# An antibody Fv against a Sphingomonadaceae monooxygenase

The starting design was an antibody Fv set against the antibiotic biosynthesis monooxygenase from Sphingomonadaceae, with its CDR-H3 loop lying across the target's helices and reaching a neighbouring loop and strand. All structures and binding outcomes described here were computed, not measured.

Target sequence: MKIVIARAQVISDMREVFVGAAGACVAATRREPGCLAYDMYESLTEPGVFVAVEQWESEVAIDAHFLLPHTAAFLETAARCVTTPPLIEEYEASERRVR

Starting design: VH: QVQLVESGGGLVKPGGSLRLSCAASGFDISNHSMNWVRQAPGKGLEWVGRISRDSGTVTTDHAAPVKGRFAISRDDSENTLYLQMNSLKTEDTAVYYCTTKLRDYVFLLMIFKFVWGQGTMVTVSS VL: DIQMTQSPSSLSASVGDRVTITCRAGQSVDMLLNWYQQKPGKAPKLLIYAATKLQSGVPSRFSGSGSGTDFTLTISSLQREDFATYYCQQFYKNYSFGGGTKVEIK

Here is the predicted structure of the unmutated complex.
Amino acid sequence: MKIVIARAQVISDMREVFVGAAGACVAATRREPGCLAYDMYESLTEPGVFVAVEQWESEVAIDAHFLLPHTAAFLETAARCVTTPPLIEEYEASERRVR
Amino acid sequence: QVQLVESGGGLVKPGGSLRLSCAASGFDISNHSMNWVRQAPGKGLEWVGRISRDSGTVTTDHAAPVKGRFAISRDDSENTLYLQMNSLKTEDTAVYYCTTKLRDYVFLLMIFKFVWGQGTMVTVSS
Amino acid sequence: DIQMTQSPSSLSASVGDRVTITCRAGQSVDMLLNWYQQKPGKAPKLLIYAATKLQSGVPSRFSGSGSGTDFTLTISSLQREDFATYYCQQFYKNYSFGGGTKVEIK
């Protein structure tokens, strides 16, 4: 299981544009085969900082996600909205335990 | 600049053994799934096997014709992939390539880079 | 293994012709398909990755289309340097290759 965490600072004037595009991307991504969880969150203490938290079955699922039109559309919009290139971290999870 | 260079090919008799090397530069092979592909003279491309990236556990998989005879390994300190070929048959005669898929990021866009070596020739004959 | 059926196995065409080559996967591979060109004595050269993406430095007369199980490579106007064998390759689960299409220029 793969976990992806992506963090970005959004230009304040572009926040509504970003959130609209992000919402559409979240809705479409959740329907992808191999997407276990996908959502985006804004920091409670750092306005404009958004974090995507993603869970994927496999590396293939992530590869397929990056090739889909809804992902490309979101990334094109997001490029106009962010102040710097996002920080993207990928983790391999060996075991998930629900408490 | 990313590069893969195969070596260790040559002439070997049926039943013999040979070890191929694939030296990588410009990236760390432990972070990627690495593949061997072969092409017999005048024939198409055939996948031989792969070794997974190192995530604390490493797995290998092989095509049916070579399973049990070939073994894939790597040396992370030398950044080198290996193919150990045992019990060689005349039908193993081929050019052997190492290849991998890399992710490369241009701002927000992720692109794939598919890297191939030039190949090394293995000839299995009496 | 995912079976890849490529057709035709060979074709002859004139310079300037539009050429199409098809590849069918035995199960869906999403967009995870590449097209390669190979000339005698050379390693395969990537033309199209991820079904539709043109590799840098590849002429725009090459294009790819399709998704799932059915894929097409198109050469819009065949050139003399396009004499080669072409292969599709899926990377959805391990690798597998089509049988190849040899393009001969008349």

Numbering runs sequentially along each chain, without an antibody scheme. Binder residues carry the prefix VH or VL, and unprefixed residues belong to the target.

VH K101 and VH R103 formed salt bridges with E59 and D63, and the arginine also reached E90. VH F107 and VH L108 covered a nonpolar patch around A79, V82 and P86, while VH M110 met F66 and VH F112 lay against D63 and L67. CDR-H2 sat near K2 and E92, and VL touched V60, D63 and L67. Each mutant was made from the best design so far, called the template.

## 1. VH L108F + VH F112Y

With VH L108F + VH F112Y, computed binding stayed about the same. The phenylalanine kept the leucine's contacts with A78, A79 and P86 and added L75 and V82. The tyrosine gained a hydrogen bond to D63 but left L67. These changes brought no net advantage, and the starting design remained the template.

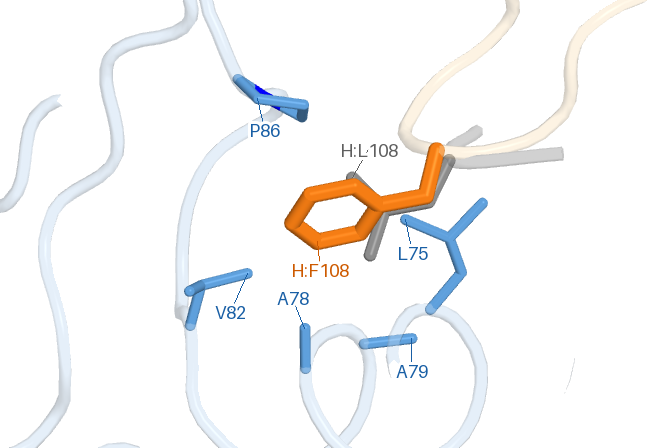
VH L108F beside L75, A78, A79, V82 and P86, with the old side chain gray, the new one orange and target residues blue. The close-ups each come from a single predicted structure, whose polar contacts are dashed; the text follows the consensus of the predictions, so the two can differ.

## 2. VH R103Q + VL L32T

The mutant VH R103Q + VL L32T was predicted to bind about as well as the template. Glutamine gave up the arginine's salt bridges and only grazed D63 and F66, while VL position 32 moved from D63 to L68. The Fv shifted, and VH R50 and VH S33 engaged E59, which may have offset the loss. Neither replacement was kept.

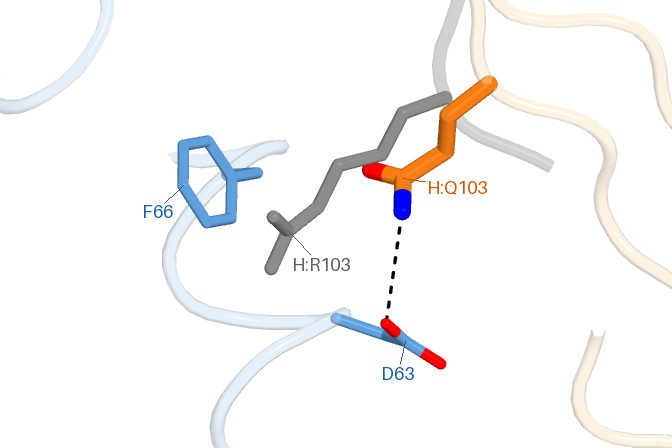
VH R103Q near D63 and F66, with the old binder laid onto the new pose.

## 3. VH Y105N + VL F91V

VH Y105N + VL F91V left computed binding essentially unchanged. Asparagine lost the tyrosine's contact with I88, and valine brushed V60, A64 and L67 where phenylalanine had made no lasting contact. Again the Fv shifted and VH R50 paired with E59, perhaps compensating. The template stood.

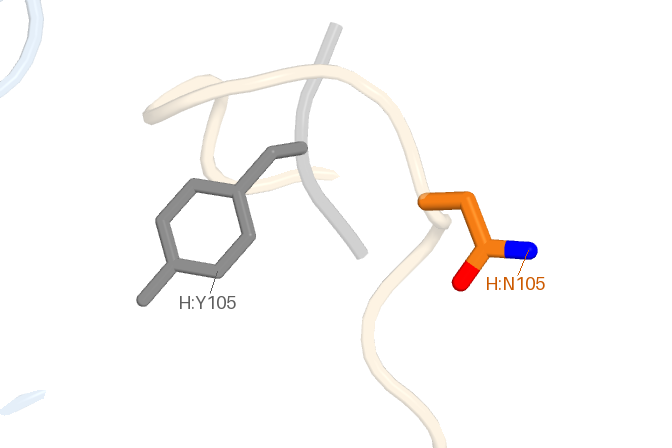
VH Y105N, with the old binder laid onto the new pose and no target residue near enough to draw.

## 4. VH D54K

The charge reversal VH D54K made little difference to computed binding and was not retained. Neither side chain had a steady partner on the target, which probably explained the indifference to charge.

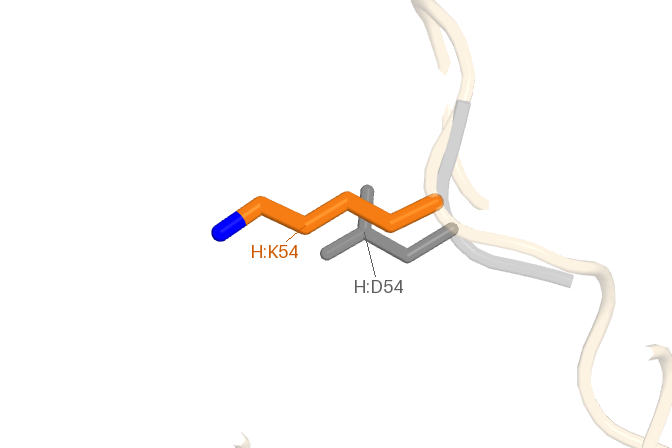
VH D54K, with no target residue near enough to draw.

## 5. VH F112R + VL L32K

For VH F112R + VL L32K, computed binding went down. Both original residues had rested against D63, and the phenylalanine also against L67. The mutant could not be placed reliably and was dropped. Positive charges might seem suited to D63, but losing nonpolar packing and crowding more charge near VH K101 and VH R103 may have cost more.

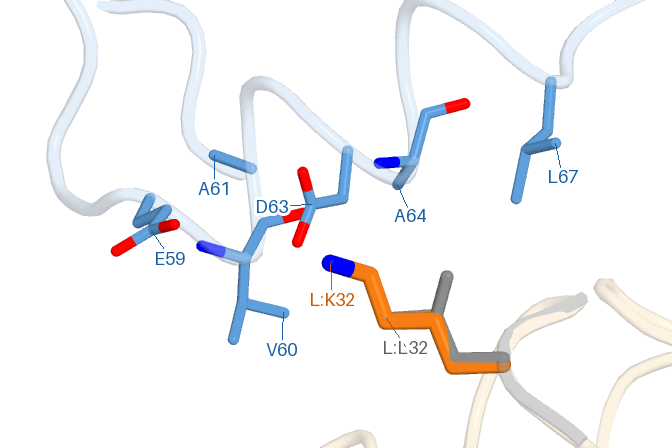
VL L32K laid onto the earlier design's pose, among E59, V60, A61, D63, A64 and L67.

## 6. VH K101N + VH L108R

VH K101N + VH L108R was predicted to bind worse and was discarded. One replacement removed the charge that had paired with E59 and D63, and the other put a charge where leucine had met A78, A79 and P86. Either could have been responsible, and no dependable pose emerged to distinguish them.

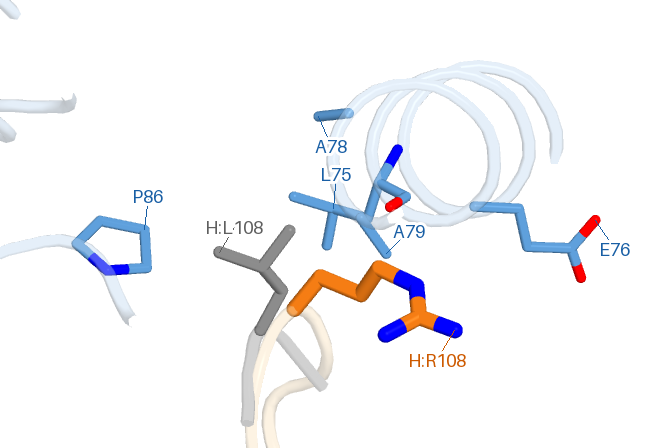
VH L108R laid onto the earlier design's pose, beside L75, E76, A78, A79 and P86.

## 7. VH S55D + VH R103P

Combining VH S55D + VH R103P sent computed binding down, and the template was unchanged. The serine had touched E92, and the arginine had bridged E59, D63 and E90. The new contacts were uncertain. Proline has no charge and restricts the backbone, so it may have distorted CDR-H3, although its effect was not isolated.

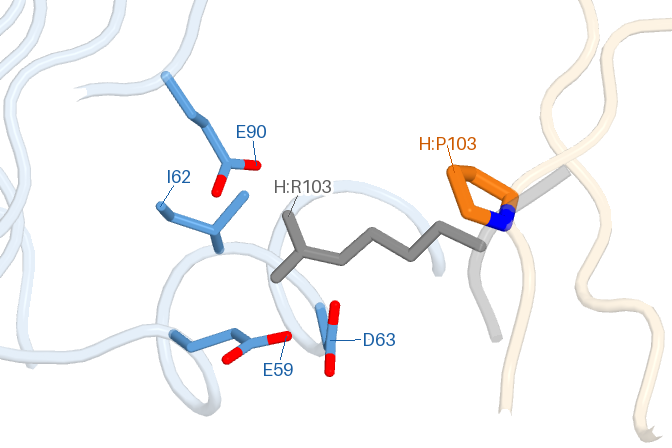
VH R103P with E59, I62, D63 and E90.

## 8. VH F112Y

On its own, VH F112Y was predicted to bind much like the template. As in the first mutant, the ring exchanged its contact with L67 for a hydrogen bond to D63. A hydroxyl must shed water to make such a bond, which may explain the even trade. Phenylalanine stayed.

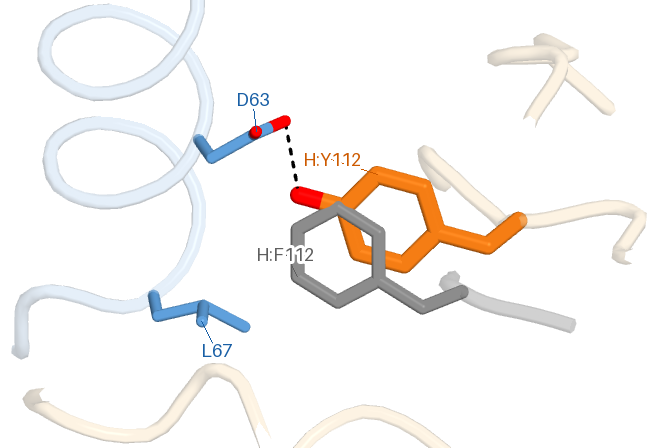
VH F112Y beside D63 and L67.

## 9. VH F107V + VL A50V

With VH F107V + VL A50V, computed binding fell. The phenylalanine had covered A79, V82 and P85, and the alanine had sat against L67. Valine might have been too short at the first site or too bulky at the second, but no trustworthy pose was available to check. The pair was set aside.

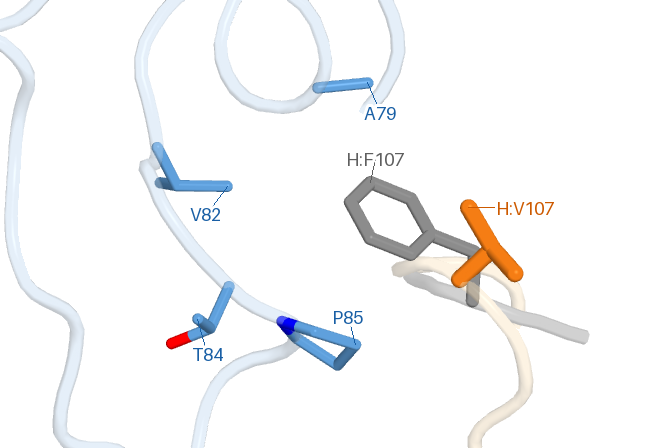
VH F107V with A79, V82, T84 and P85.

## 10. VH F107Y

VH F107Y held computed binding about level and was not adopted. The tyrosine made no steady contact where phenylalanine had met A79, V82 and P85, so the contacts did not explain why it was tolerated.

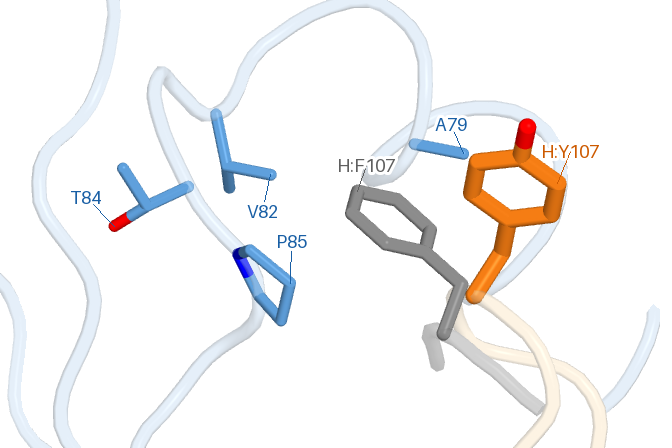
VH F107Y with A79, V82, T84 and P85.

## 11. VH R53L

The mutant VH R53L was predicted to bind better and became the template. Arginine had held its positive charge close to K2, whereas leucine settled against E92. Nearby, VH S55 went from simply touching E92 to hydrogen bonding with it through its own backbone, and also bonded to the backbone of M1.

Relief of charge repulsion was a plausible contributor. However, mutants 1 and 8 had also lost the approach to K2 and gained these bonds without benefit, so the leucine's own packing may have mattered too.

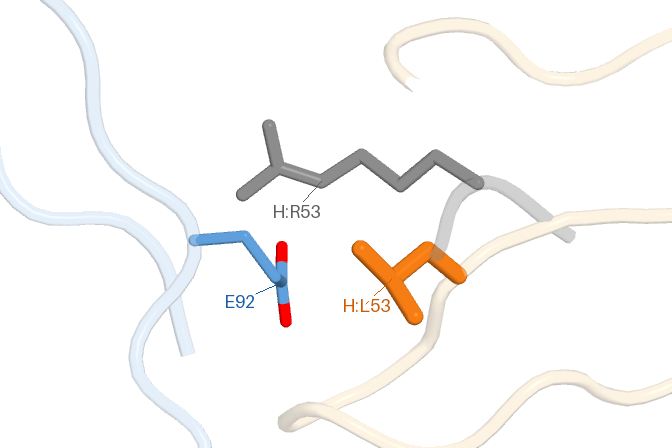
VH R53L beside E92, with the old binder laid onto the new pose.

## 12. VH S55D + VH L108F

On adding VH S55D + VH L108F, computed binding went up, and both were carried forward. Aspartate preserved the serine's hydrogen bonds to M1 and E92, despite bringing a like charge near the latter. Phenylalanine retained L75, A78, A79 and P86 and extended to V82.

Fuller coverage of the nonpolar patch was an attractive explanation, but neither replacement was tested alone. Each had appeared earlier without a gain, so the accompanying residues probably mattered.

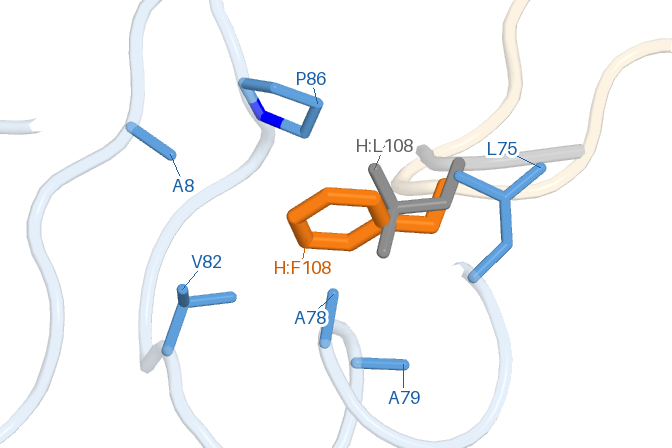
VH L108F among A8, L75, A78, A79, V82 and P86.

## 13. VH F108L + VL L32M

VH F108L + VL L32M was predicted to bind worse than the new template and was not kept. The restored leucine lost L75, while methionine spread beyond D63 to V60, A64 and L67. The result fitted a preference for the larger ring at VH position 108, though the flexible methionine could also have carried a cost.

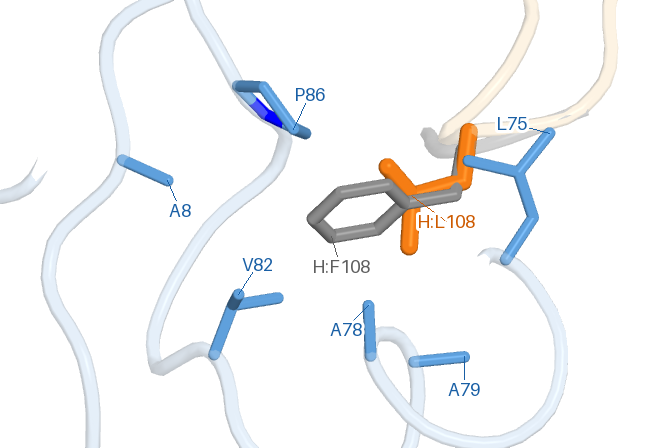
VH F108L among A8, L75, A78, A79, V82 and P86.

## 14. VH M110V + VL M31K

With VH M110V + VL M31K, computed binding rose, and this mutant became the template. Valine kept the methionine's contact with F66, and VH R103 now also leaned on that ring. VL position 31 only skimmed L67 before and after. The compact valine may have made room for the arginine, or the lysine may have suited the generally acidic surface, but their effects were not separated.

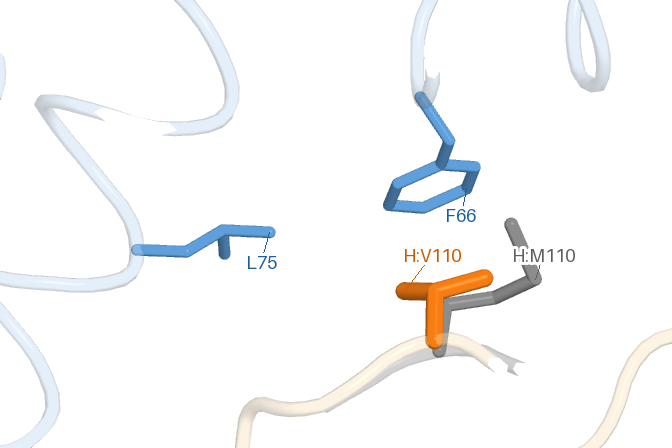
VH M110V beside F66 and L75.

## 15. VL L32F

The single replacement VL L32F lowered computed binding, so leucine stayed. The ring kept the contacts with V60 and D63 and added A64, which did not in itself explain the decline. A rigid aromatic group may have fitted less comfortably against this helix.

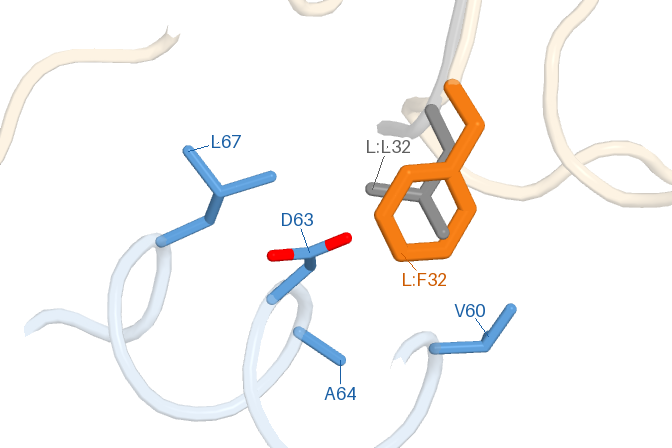
VL L32F with V60, D63, A64 and L67.

## 16. VH Y105L + VH F108N

VH Y105L + VH F108N was predicted to bind worse and was rejected. In the template, the tyrosine lay against F66 and I88 and hydrogen bonded to E90, whereas leucine touched only P86 and I88. Asparagine retained just A79 from the patch that phenylalanine had covered. A small polar group probably suited that surface poorly, though the lost hydrogen bond may have contributed.

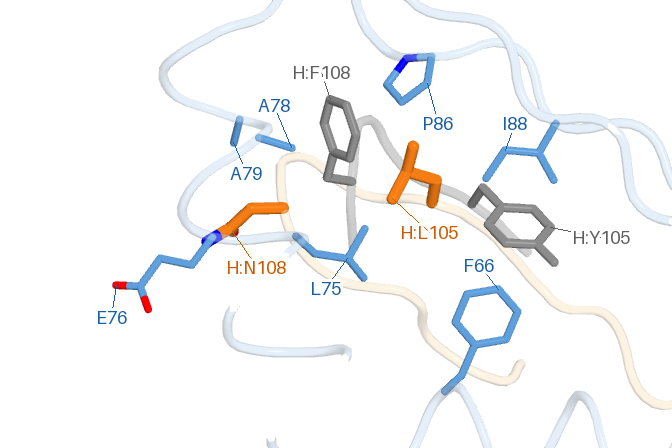
VH Y105L + VH F108N with F66, L75, E76, A78, A79, P86 and I88.

## 17. VL L32F + VL Y92L

For VL L32F + VL Y92L, computed binding was about unchanged, and the template was retained. Phenylalanine again added A64, while leucine nearly lost the tyrosine's contact with V60. Since VL L32F alone had been unfavourable, shrinking another side chain near V60 may have helped accommodate the ring.

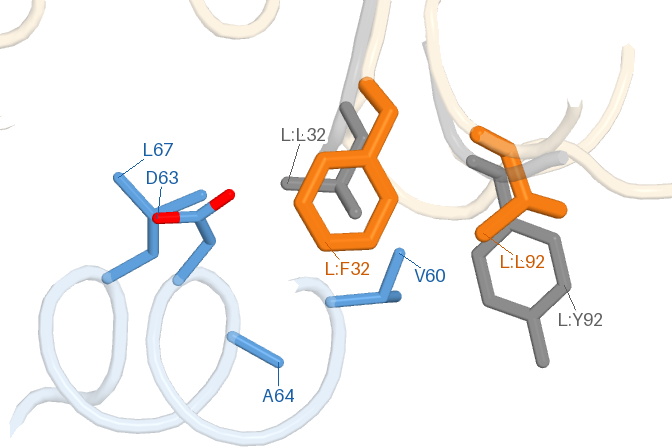
VL L32F + VL Y92L with V60, D63, A64 and L67.

## The resulting design

The best design was mutant 14, carrying VH R53L + VH S55D + VH L108F + VH M110V + VL M31K. It was predicted to bind far better than the starting design, with moderate confidence in the modelled interface.

Final design: VH: QVQLVESGGGLVKPGGSLRLSCAASGFDISNHSMNWVRQAPGKGLEWVGRISLDDGTVTTDHAAPVKGRFAISRDDSENTLYLQMNSLKTEDTAVYYCTTKLRDYVFFLVIFKFVWGQGTMVTVSS VL: DIQMTQSPSSLSASVGDRVTITCRAGQSVDKLLNWYQQKPGKAPKLLIYAATKLQSGVPSRFSGSGSGTDFTLTISSLQREDFATYYCQQFYKNYSFGGGTKVEIK

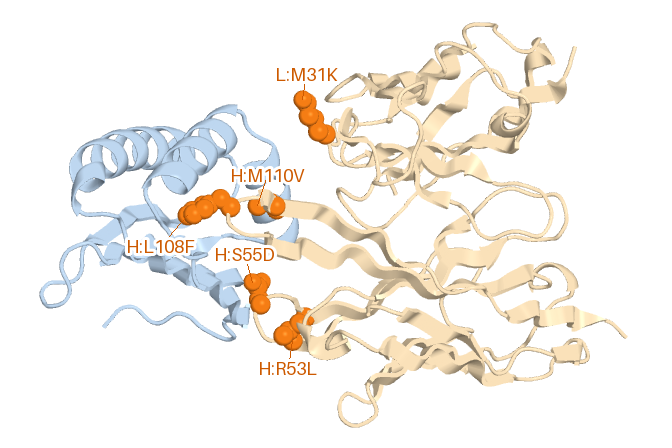
The whole final complex, with the target pale blue, the binder pale orange and side chains that differ from the start as orange spheres.

## What the target wanted from a binder

The predictions favoured an interface carried by CDR-H3, with positive charge facing the acidic residues and hydrophobic groups covering the adjacent patch. VH K101 and VH R103 paired with E59 and D63, although a shifted pose could do without the arginine. Aromatic rings at VH positions 107 and 108 covered the surface from L75 to P86. VH Y105 joined packing on I88 to a hydrogen bond with E90, compact VH V110 sat on F66, and VH position 112 accepted phenylalanine or tyrosine.

At the edges, the clearest preference was for leucine over arginine at VH position 53, near K2 and E92, the only gain traced to a single replacement. Serine or aspartate at VH position 55 could hydrogen bond to M1, and leucine suited VL position 32 better than phenylalanine while VL Y92 was present.

On the evidence of paired replacements, the predictions disfavoured charged or polar residues at VH position 108, proline at VH position 103, valines at VH position 107 and VL position 50 together, and extra positive charges in place of the nonpolar residues lying against D63.